# Redesigning a minibinder for a 3-keto-5-aminohexanoate cleavage protein

The target is a 3-keto-5-aminohexanoate cleavage protein from the Terrabacteria group, or possibly one domain of it. Its site consists mostly of loops, which mix aromatic and aliphatic patches with polar, often acidic, side chains.

Target sequence: MNQTRIGLQVTLNGDLTKAAHVAVPVSVEELARDAAACVAAGARAIHLHPRDAEGRERLNAEIVDAVVMKVRNACGVPVGVSTGAWIEPDLVRRLDLVRAWRTPDYASVNMSEPGAQEVMMALIQAGIGIEAGVWTVEDAERLAASGLGGQVTRILVEPVAVSAANALGLVEDIHRALDRLGLTAPRLQHGDGEATWVLLTDAIRRGLDTRIGLEDTLYEPSGERTTGNASLVRAAVSLGAGTV

Starting binder, 72 residues: DIYEEMLDHYDGSLRGAFRIFYIFYYAFERALARGDRARVRRVRRAARRLFRRLERLGYRGLARYLAALLRR

This is the structural model for those sequences.
């Protein structure tokens, strides 16, 4: 049911620790502060990975729900989390954890992961929106074959482990597959690593939502090391992200 | 080869390992179903390279788990 474009999502931490960058928010207080700063800079939605007291990614509802509530309270925009299989590789346990969630506005589900359809059903039953992660043409086919493509909040066009030189061709192939398959949910396109900025600027050219954050890059468009999430959001806005 | 190129861009993270592995896993399954033996060999070779890298990074249990998923 959610058809609203979000323009620009900020991806606060992913699986990173402060060893990767001192500005990576880990604690709930750090996440809330960074989210508020990024919304003030132009982000309209949050993606984050909840952490326990030791900084480890967790899917436990008591942690997920507390983090989401604190962050949403601080920033006033939708907050989403990951269901990534690396966080809990045992599908039965991962499903049990996700079924207990009450507060996320949305959650990402990687279509390449075994059990993606079951995770999507769990989210639908919990009333939580779905970001369907599409890394490849085959993932677009999996989303269509699931029969759930009409029930996702948005489709993430997000090729994995690609060079900047190959990134544009891969997203073109994914978009063509999504079109051919009749998948009409709103699209958010982004990259990571060296593909980050080229895919963000291509998303803007296509009139799509996009995302930016320490999860995806530690570097400004200039190639200089960023000071943090808010600086990355400001850079994305200056390139045209967030206009709806 | 696209699979070897993906490994060149692997960032050493657990998340990155799962992302690359599942792309390999489904490429392997599709190649088997189509009888594309050359692609099966290419994907299997790239997957072994990923597993060796995981072992060097200290993820020995994960490497064994993922290798078992590719056995057929």
């Amino acid at each position: 049911m959610n058809q609203t474009r979000i323009g620009l999502q900020v991806t606060l931490n992913g699986d990173l620790t402060k060893a990767a960058h001192v500005a990576v928010p880990v604690s709930v207080e750090e996440l809330a502060r960074d989210a508020a700063a990024c919304v003030a800079a132009g982000a309209r939605a949050i993606h984050l990975h909840p952490r326990d007291a030791e900084g480890r990614e967790r899917l436990n509802a008591e942690i997920v729900d507390a983090v989401v509530m604190k962050v949403r309270n601080a920033c006033g925009v939708p907050v989403g989390v990951s269901t990534g299989a690396w966080i809990e590789p045992d599908l039965v346990r991962r499903l049990d954890l996700v079924r207990a969630w009450r507060t996320p506005d949305y959650a990402s589900v990687n279509m390449s992961e075994p059990g993606a359809q079951e995770v999507m059903m769990a989210l639908i039953q919990a009333g939580i929106g779905i970001e369907a992660g599409v890394w490849t043409v085959e993932d677009a086919e999996r989303l269509a074959a699931s029969g759930l493509g009409g029930q996702v909040t948005r489709i993430l066009v997000e090729p994995v482990a690609v060079s900047a030189a190959n990134a544009l061709g891969l997203v073109e192939d994914i978009h063509r597959a999504l079109d051919r398959l009749g998948l009409t949910a709103p699209r958010l396109q982004h990259g990571d690593g060296e593909a980050t900025w080229v895919l963000l600027t291509d998303a803007i050219r296509r009139g799509l939502d996009t995302r930016i954050g320490l999860e995806d890059t530690l570097y400004e468009p200039s190639g200089e090391r960023t000071t943090g999430n808010a600086s990355l959001v400001r850079a994305a806005v200056s390139l045209g992200a967030g206009t709806v | 080869d696209i699979y070897e190129e993906m490994l060149d861009h692997y960032d050493g993270s657990l998340r990155g390992a799962f992302r690359i592995f599942y792309i390999f896993y489904y490429a392997f399954e599709r190649a088997l179903a189509r009888g594309d033996r050359a692609r099966v060999r290419r994907v299997r070779r790239a997957a072994r390279r990923l597993f060796r890298r995981l072992e060097r990074l200290g993820y020995r249990g994960l490497a064994r788990y993922l290798a078992a998923l590719l056995r057929r």

The binder's helix 1 lies against target residues 161 to 166, while helix 2 runs past the target's Trp86, Ser112 and Trp135. All structures and changes in binding described here are computed, not measured. Each variant is built on the best design so far, called the reference, and compared with it.

## Phe18Trp/Arg30Tyr

On binder helix 2, Phe18 rests on the target's Ala85 and Trp86, and Arg30 grazes target Glu138. Next to the starting design, this variant is predicted to bind far worse. It cannot be placed reliably on the target, so there are no contacts to show which swap is responsible.

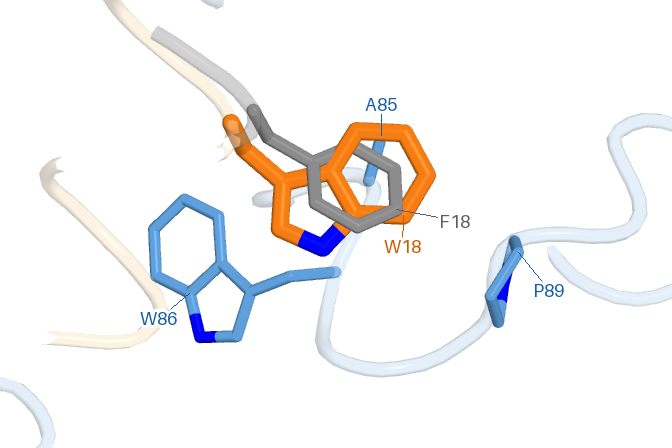
Phe18Trp near target Ala85, Trp86 and Pro89, with the old side chain gray, the new one orange and target residues blue. Here and below, any dashes link polar atoms that lie close in one sampled model; the text goes by what most predictions agree on, which may be fewer bonds.

## Arg15Asp/Ile20Met

Binder Arg15 touches target Trp86 and forms a salt bridge with Glu215, close to the target's Arg211. Binder Ile20 contacts target Ala161. The variant's predicted affinity trails the reference's by a wide margin, and no dependable binding arrangement emerges. A carboxylate facing Glu215 could be repelled, though the methionine may also contribute.

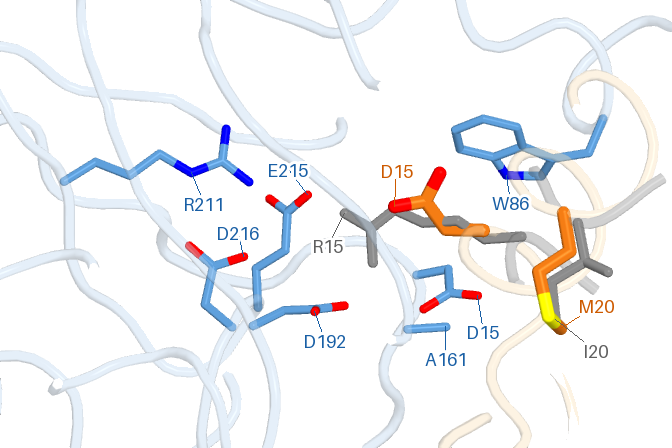
Arg15Asp/Ile20Met with target Trp86, Ala161, Arg211 and Glu215.

## Tyr26Trp

Farther along helix 2, Tyr26 lies against the target's Ser112 and Arg142. The verdict on tryptophan is a predicted gain. Trp26 keeps the Arg142 contact and hydrogen-bonds to the Ser112 backbone, suggesting that the indole offers both a broad face and a well-placed donor. The backbone of binder Arg15 also gains a hydrogen bond to target Asp15. This variant becomes the reference.

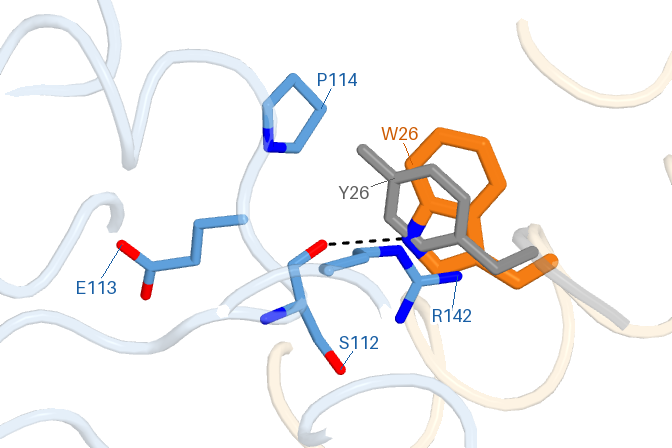
Tyr26Trp beside target Ser112 and Arg142.

## Leu14Ala/Arg15Asn

Binder Leu14 and Arg15 both touch target Trp86, and the arginine now forms salt bridges with target Asp192 and Glu215. Next to the reference, the variant is expected to bind worse. Ala14 only brushes target Asp15, while Asn15 retains just a hydrogen bond to Glu215. Shortening both side chains probably gives up too much packing around Trp86.

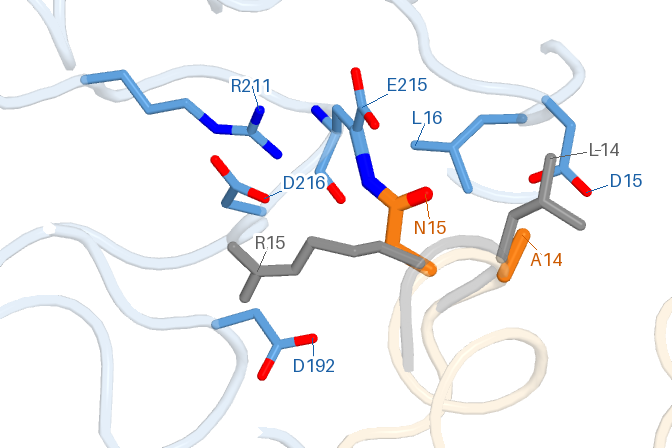
Leu14Ala/Arg15Asn near target Asp15 and Glu215, with the old binder overlaid on the new pose.

## Arg19Ile/Arg30His

On helix 2, Arg19 lies along target Trp135 and Val160 and pairs with Asp192, while binder Arg30 pairs with target Glu138. The modelled affinity after these swaps falls short of the reference's. Ile19 preserves the packing, but both salt bridges disappear and His30 finds no lasting partner. Binder Arg15 also loses hydrogen bonds. These losses apparently outweigh a new bond from binder Glu5 to target Ser163.

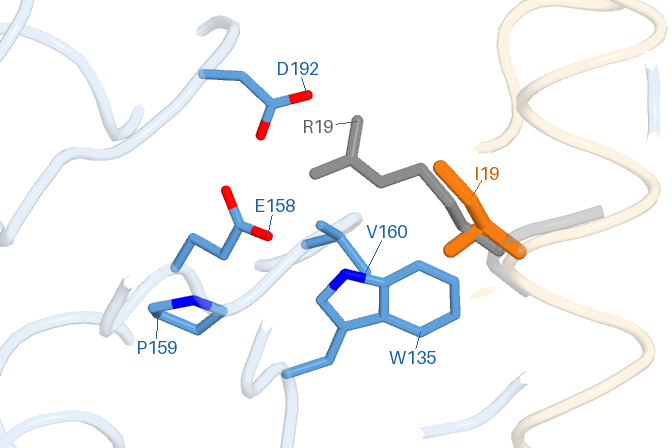
Arg19Ile among target Trp135, Val160 and Asp192.

## Tyr22Leu

Midway along helix 2, Tyr22 covers the target's Ser112, Glu113 and Pro114. Leucine scores as a predicted loss. It trades Pro114 for target Trp135, and binder Leu14 comes away from target Trp86. In this background, the flat ring may seat the helix better than a branched side chain does.

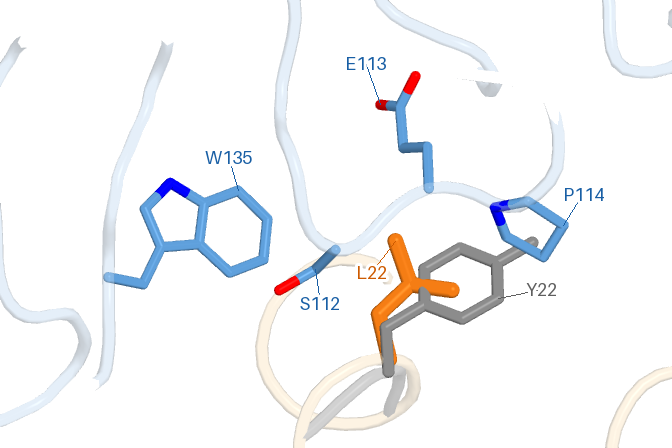
Tyr22Leu with target Ser112, Glu113, Pro114 and Trp135.

## Glu5Gln/Arg15Val

On helix 1, Glu5 hydrogen-bonds to target Asn166. Binder Arg15 reaches the target's Asp192 and Glu215. This variant is computed to bind less well than the reference. Gln5 scarcely meets Asn166, and Val15 holds target Asp15 and Trp86 but loses the arginine's salt bridges. Weaker polar contact at either position could explain the result, despite binder Tyr65 now touching target Pro89.

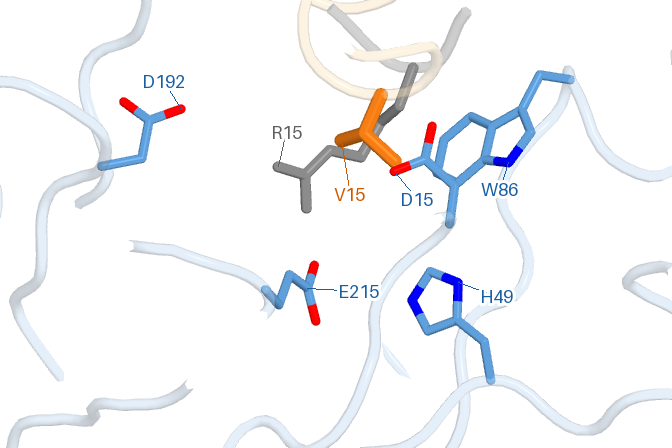
Arg15Val near target Asp15, Trp86, Asp192 and Glu215.

## Glu5Gln/Arg15Tyr

The same binder residues change again: Glu5, bonded to target Asn166, and Arg15, paired with target Asp192 and Glu215. Predicted affinity falls far below that of the reference. Gln5 keeps its hydrogen bond this time, whereas Tyr15 merely leans on target Asp15 and Trp86. Since only position 15 differs from the previous variant, a bulky, rigid ring seems especially ill suited to this polar spot.

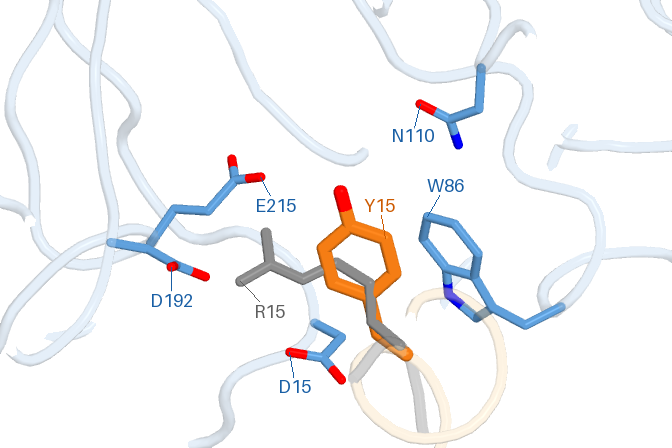
Arg15Tyr near target Asp15, Trp86 and Glu215.

## Phe18Trp/Arg19Lys

Binder Phe18 contacts target Ala85 and Trp86, and binder Arg19 contacts target Trp135, Val160 and Asp192. The computed verdict is roughly neutral, so the reference stands. Trp18 extends to target Pro89, and Lys19 keeps the packing without the Asp192 salt bridge. Binder Arg15 gains a salt bridge to target Asp15. The gains and losses may simply cancel.

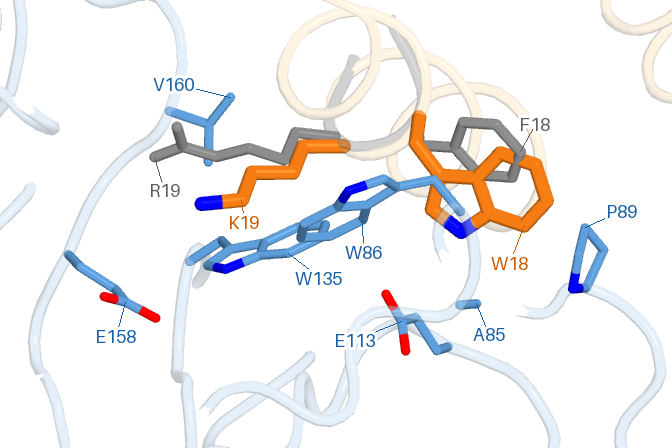
Phe18Trp/Arg19Lys with target Trp86, Pro89, Trp135 and Val160.

## Arg19Leu/Arg30Gly

Binder Arg19 and Arg30 pair with the target's Asp192 and Glu138, respectively. Compared with the reference, this variant is predicted to bind worse. Leu19 still meets target Trp135 and Val160, but both charge pairs are gone. Binder Leu14 and Arg15 lose contacts too, although Glu5 gains a bond to target Ser163. The missing positive charges may matter, and glycine could also loosen the helix.

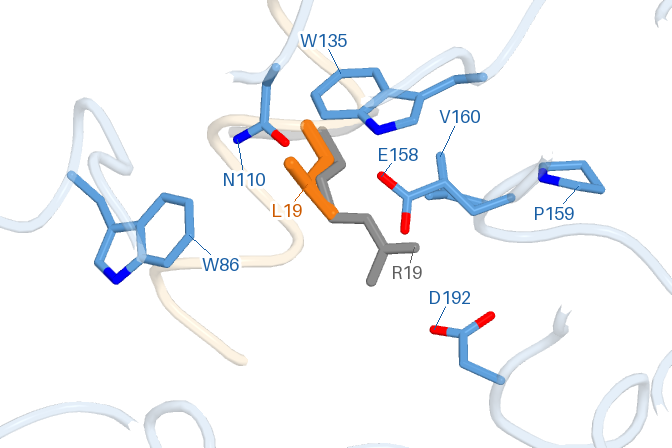
Arg19Leu among target Trp135, Val160 and Asp192.

## Glu5Asp/Tyr10Phe

Binder Glu5 bonds to target Asn166, while Tyr10, in the loop after helix 1, has no stable contact with the target. The predicted affinity conferred by these swaps exceeds the reference's. Asp5 keeps Asn166 and hydrogen-bonds to both the side chain and backbone of target Ser163. Phe10 stays off the interface, and binder Arg15 sheds some hydrogen bonds. The shorter acid plausibly fits the target loop better, though its effect is not isolated. Both swaps carry forward.

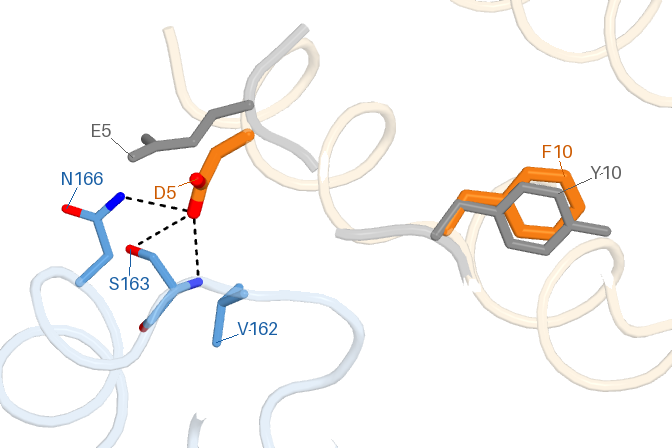
Glu5Asp/Tyr10Phe with target Val162, Ser163 and Asn166.

## Leu7Val/Arg15Gln

Leu7 on helix 1 has no lasting target partner. Binder Arg15 touches the target's Asp15 and Trp86 and pairs with Glu215, near Arg211. The verdict is a predicted gain, and both swaps are kept.

Gln15 retains the Asp15 and Trp86 packing, hydrogen-bonds to Glu215, and bonds to Asp15 through its own backbone. Binder Leu14 and Ile23 gain contacts, while Arg19 loses its salt bridge. Glutamine may supply reach and polarity without repelling Arg211. Val7 remains out of contact but could contribute indirectly.

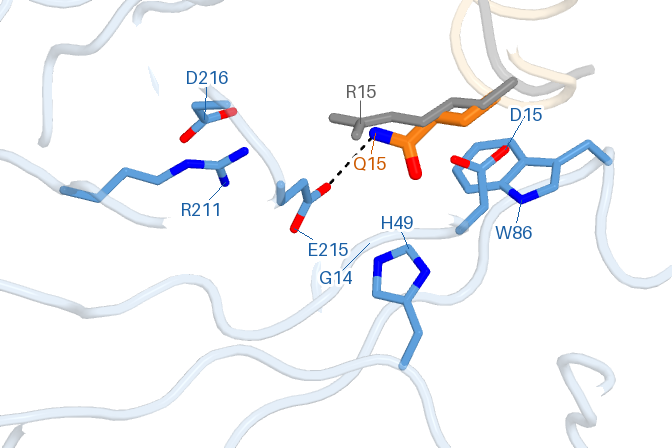
Arg15Gln among target Asp15, Trp86, Arg211 and Glu215.

## Arg19Lys/Arg42Gln

Binder Arg19 now simply rests on target Trp135 and Val160, and Arg42 on helix 3 makes no persistent contact. Next to the reference, the variant is modelled to bind better, and it takes over that role. Lys19 adds target Trp86 to the packing, while Gln42 stays unengaged. Lysine may fit well between the tryptophans, but binder Met6, Leu14 and Gln15 all lose interactions, so the contacts explain the gain only partly.

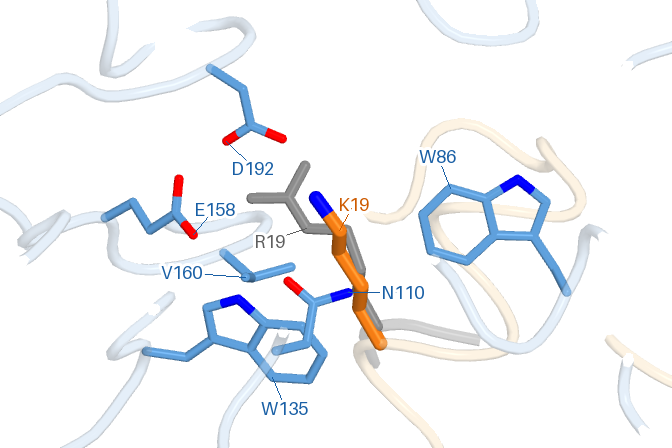
Arg19Lys with target Trp86, Trp135 and Val160.

## Ile2Phe/Met6Leu

On helix 1, Ile2 nestles against the target's Val162, Asn166 and Leu170, and binder Met6 also touches Val162. Expected affinity drops far behind the reference's. Phe2 finds no stable contact, Leu6 shifts to target Ala161, and binder Asp5 loses its hold on target Ser163. The new shapes likely unseat helix 1, a cost that regained hydrogen bonds at binder Leu14 and Gln15 do not cover.

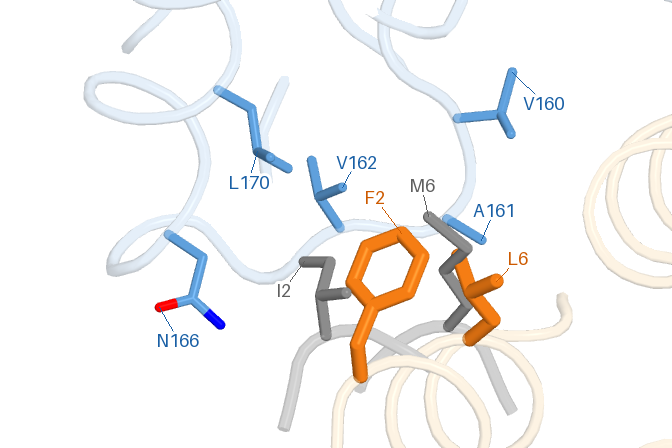
Ile2Phe/Met6Leu with target Ala161, Val162, Asn166 and Leu170.

## Tyr22Leu on the updated reference

Binder Tyr22 still covers target Ser112, Glu113 and Pro114. Here the predicted verdict on leucine is about neutral, and tyrosine stays. Leu22 again exchanges Pro114 for target Trp135, and binder Trp26 loses its packing against Ser112. New contacts from binder Leu14, Gln15 and Phe18 may compensate. The cost of a swap evidently depends on the sequence around it.

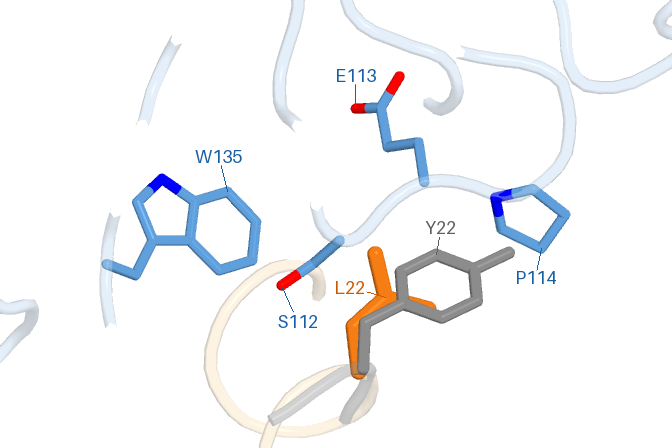
Tyr22Leu beside target Ser112, Glu113, Pro114 and Trp135.

## What this target wants from a binder

The best design carries Glu5Asp/Leu7Val/Tyr10Phe/Arg15Gln/Arg19Lys/Tyr26Trp/Arg42Gln. It is predicted to bind far better than the start, with a confidently modelled interface.

Final binder: DIYEDMVDHFDGSLQGAFKIFYIFYWAFERALARGDRARVRQVRRAARRLFRRLERLGYRGLARYLAALLRR

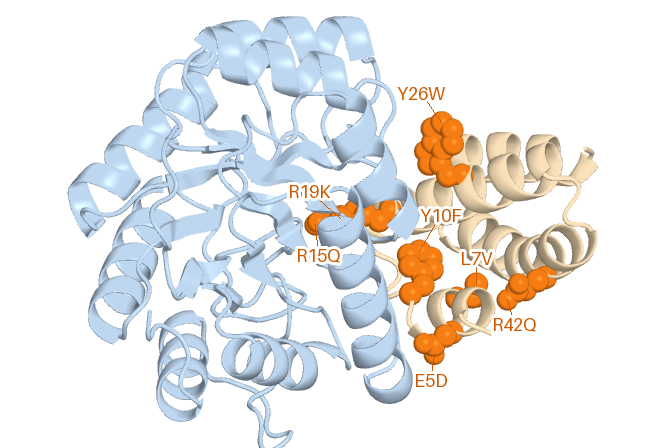
The final complex, with the target pale blue, the binder pale orange and the changed side chains as orange spheres.

On binder helix 1, the predictions favor a short acid at position 5 to hydrogen-bond with target Ser163 and Asn166, alongside binder Ile2, Met6 and His9 around target Val162.

On helix 2, they favor a neutral polar side chain with glutamine's reach at position 15, a long, positive lysine at 19, and tryptophan at 26, the only swap shown to help on its own. Binder Leu14 and Phe18 provide hydrophobic cover for target Trp86, and Ile20 and Ile23 meet target Ala161 and Val160. Tyrosine is the safer choice at 22, and binder Arg30 ends up paired with target Glu141.

The predictions disfavor short, acidic or aromatic residues at 15, aliphatic residues at 19 combined with loss of Arg30, and the Ile2Phe/Met6Leu and Phe18Trp/Arg30Tyr combinations. These warnings come from paired swaps, so they apply most firmly to the pairs tested.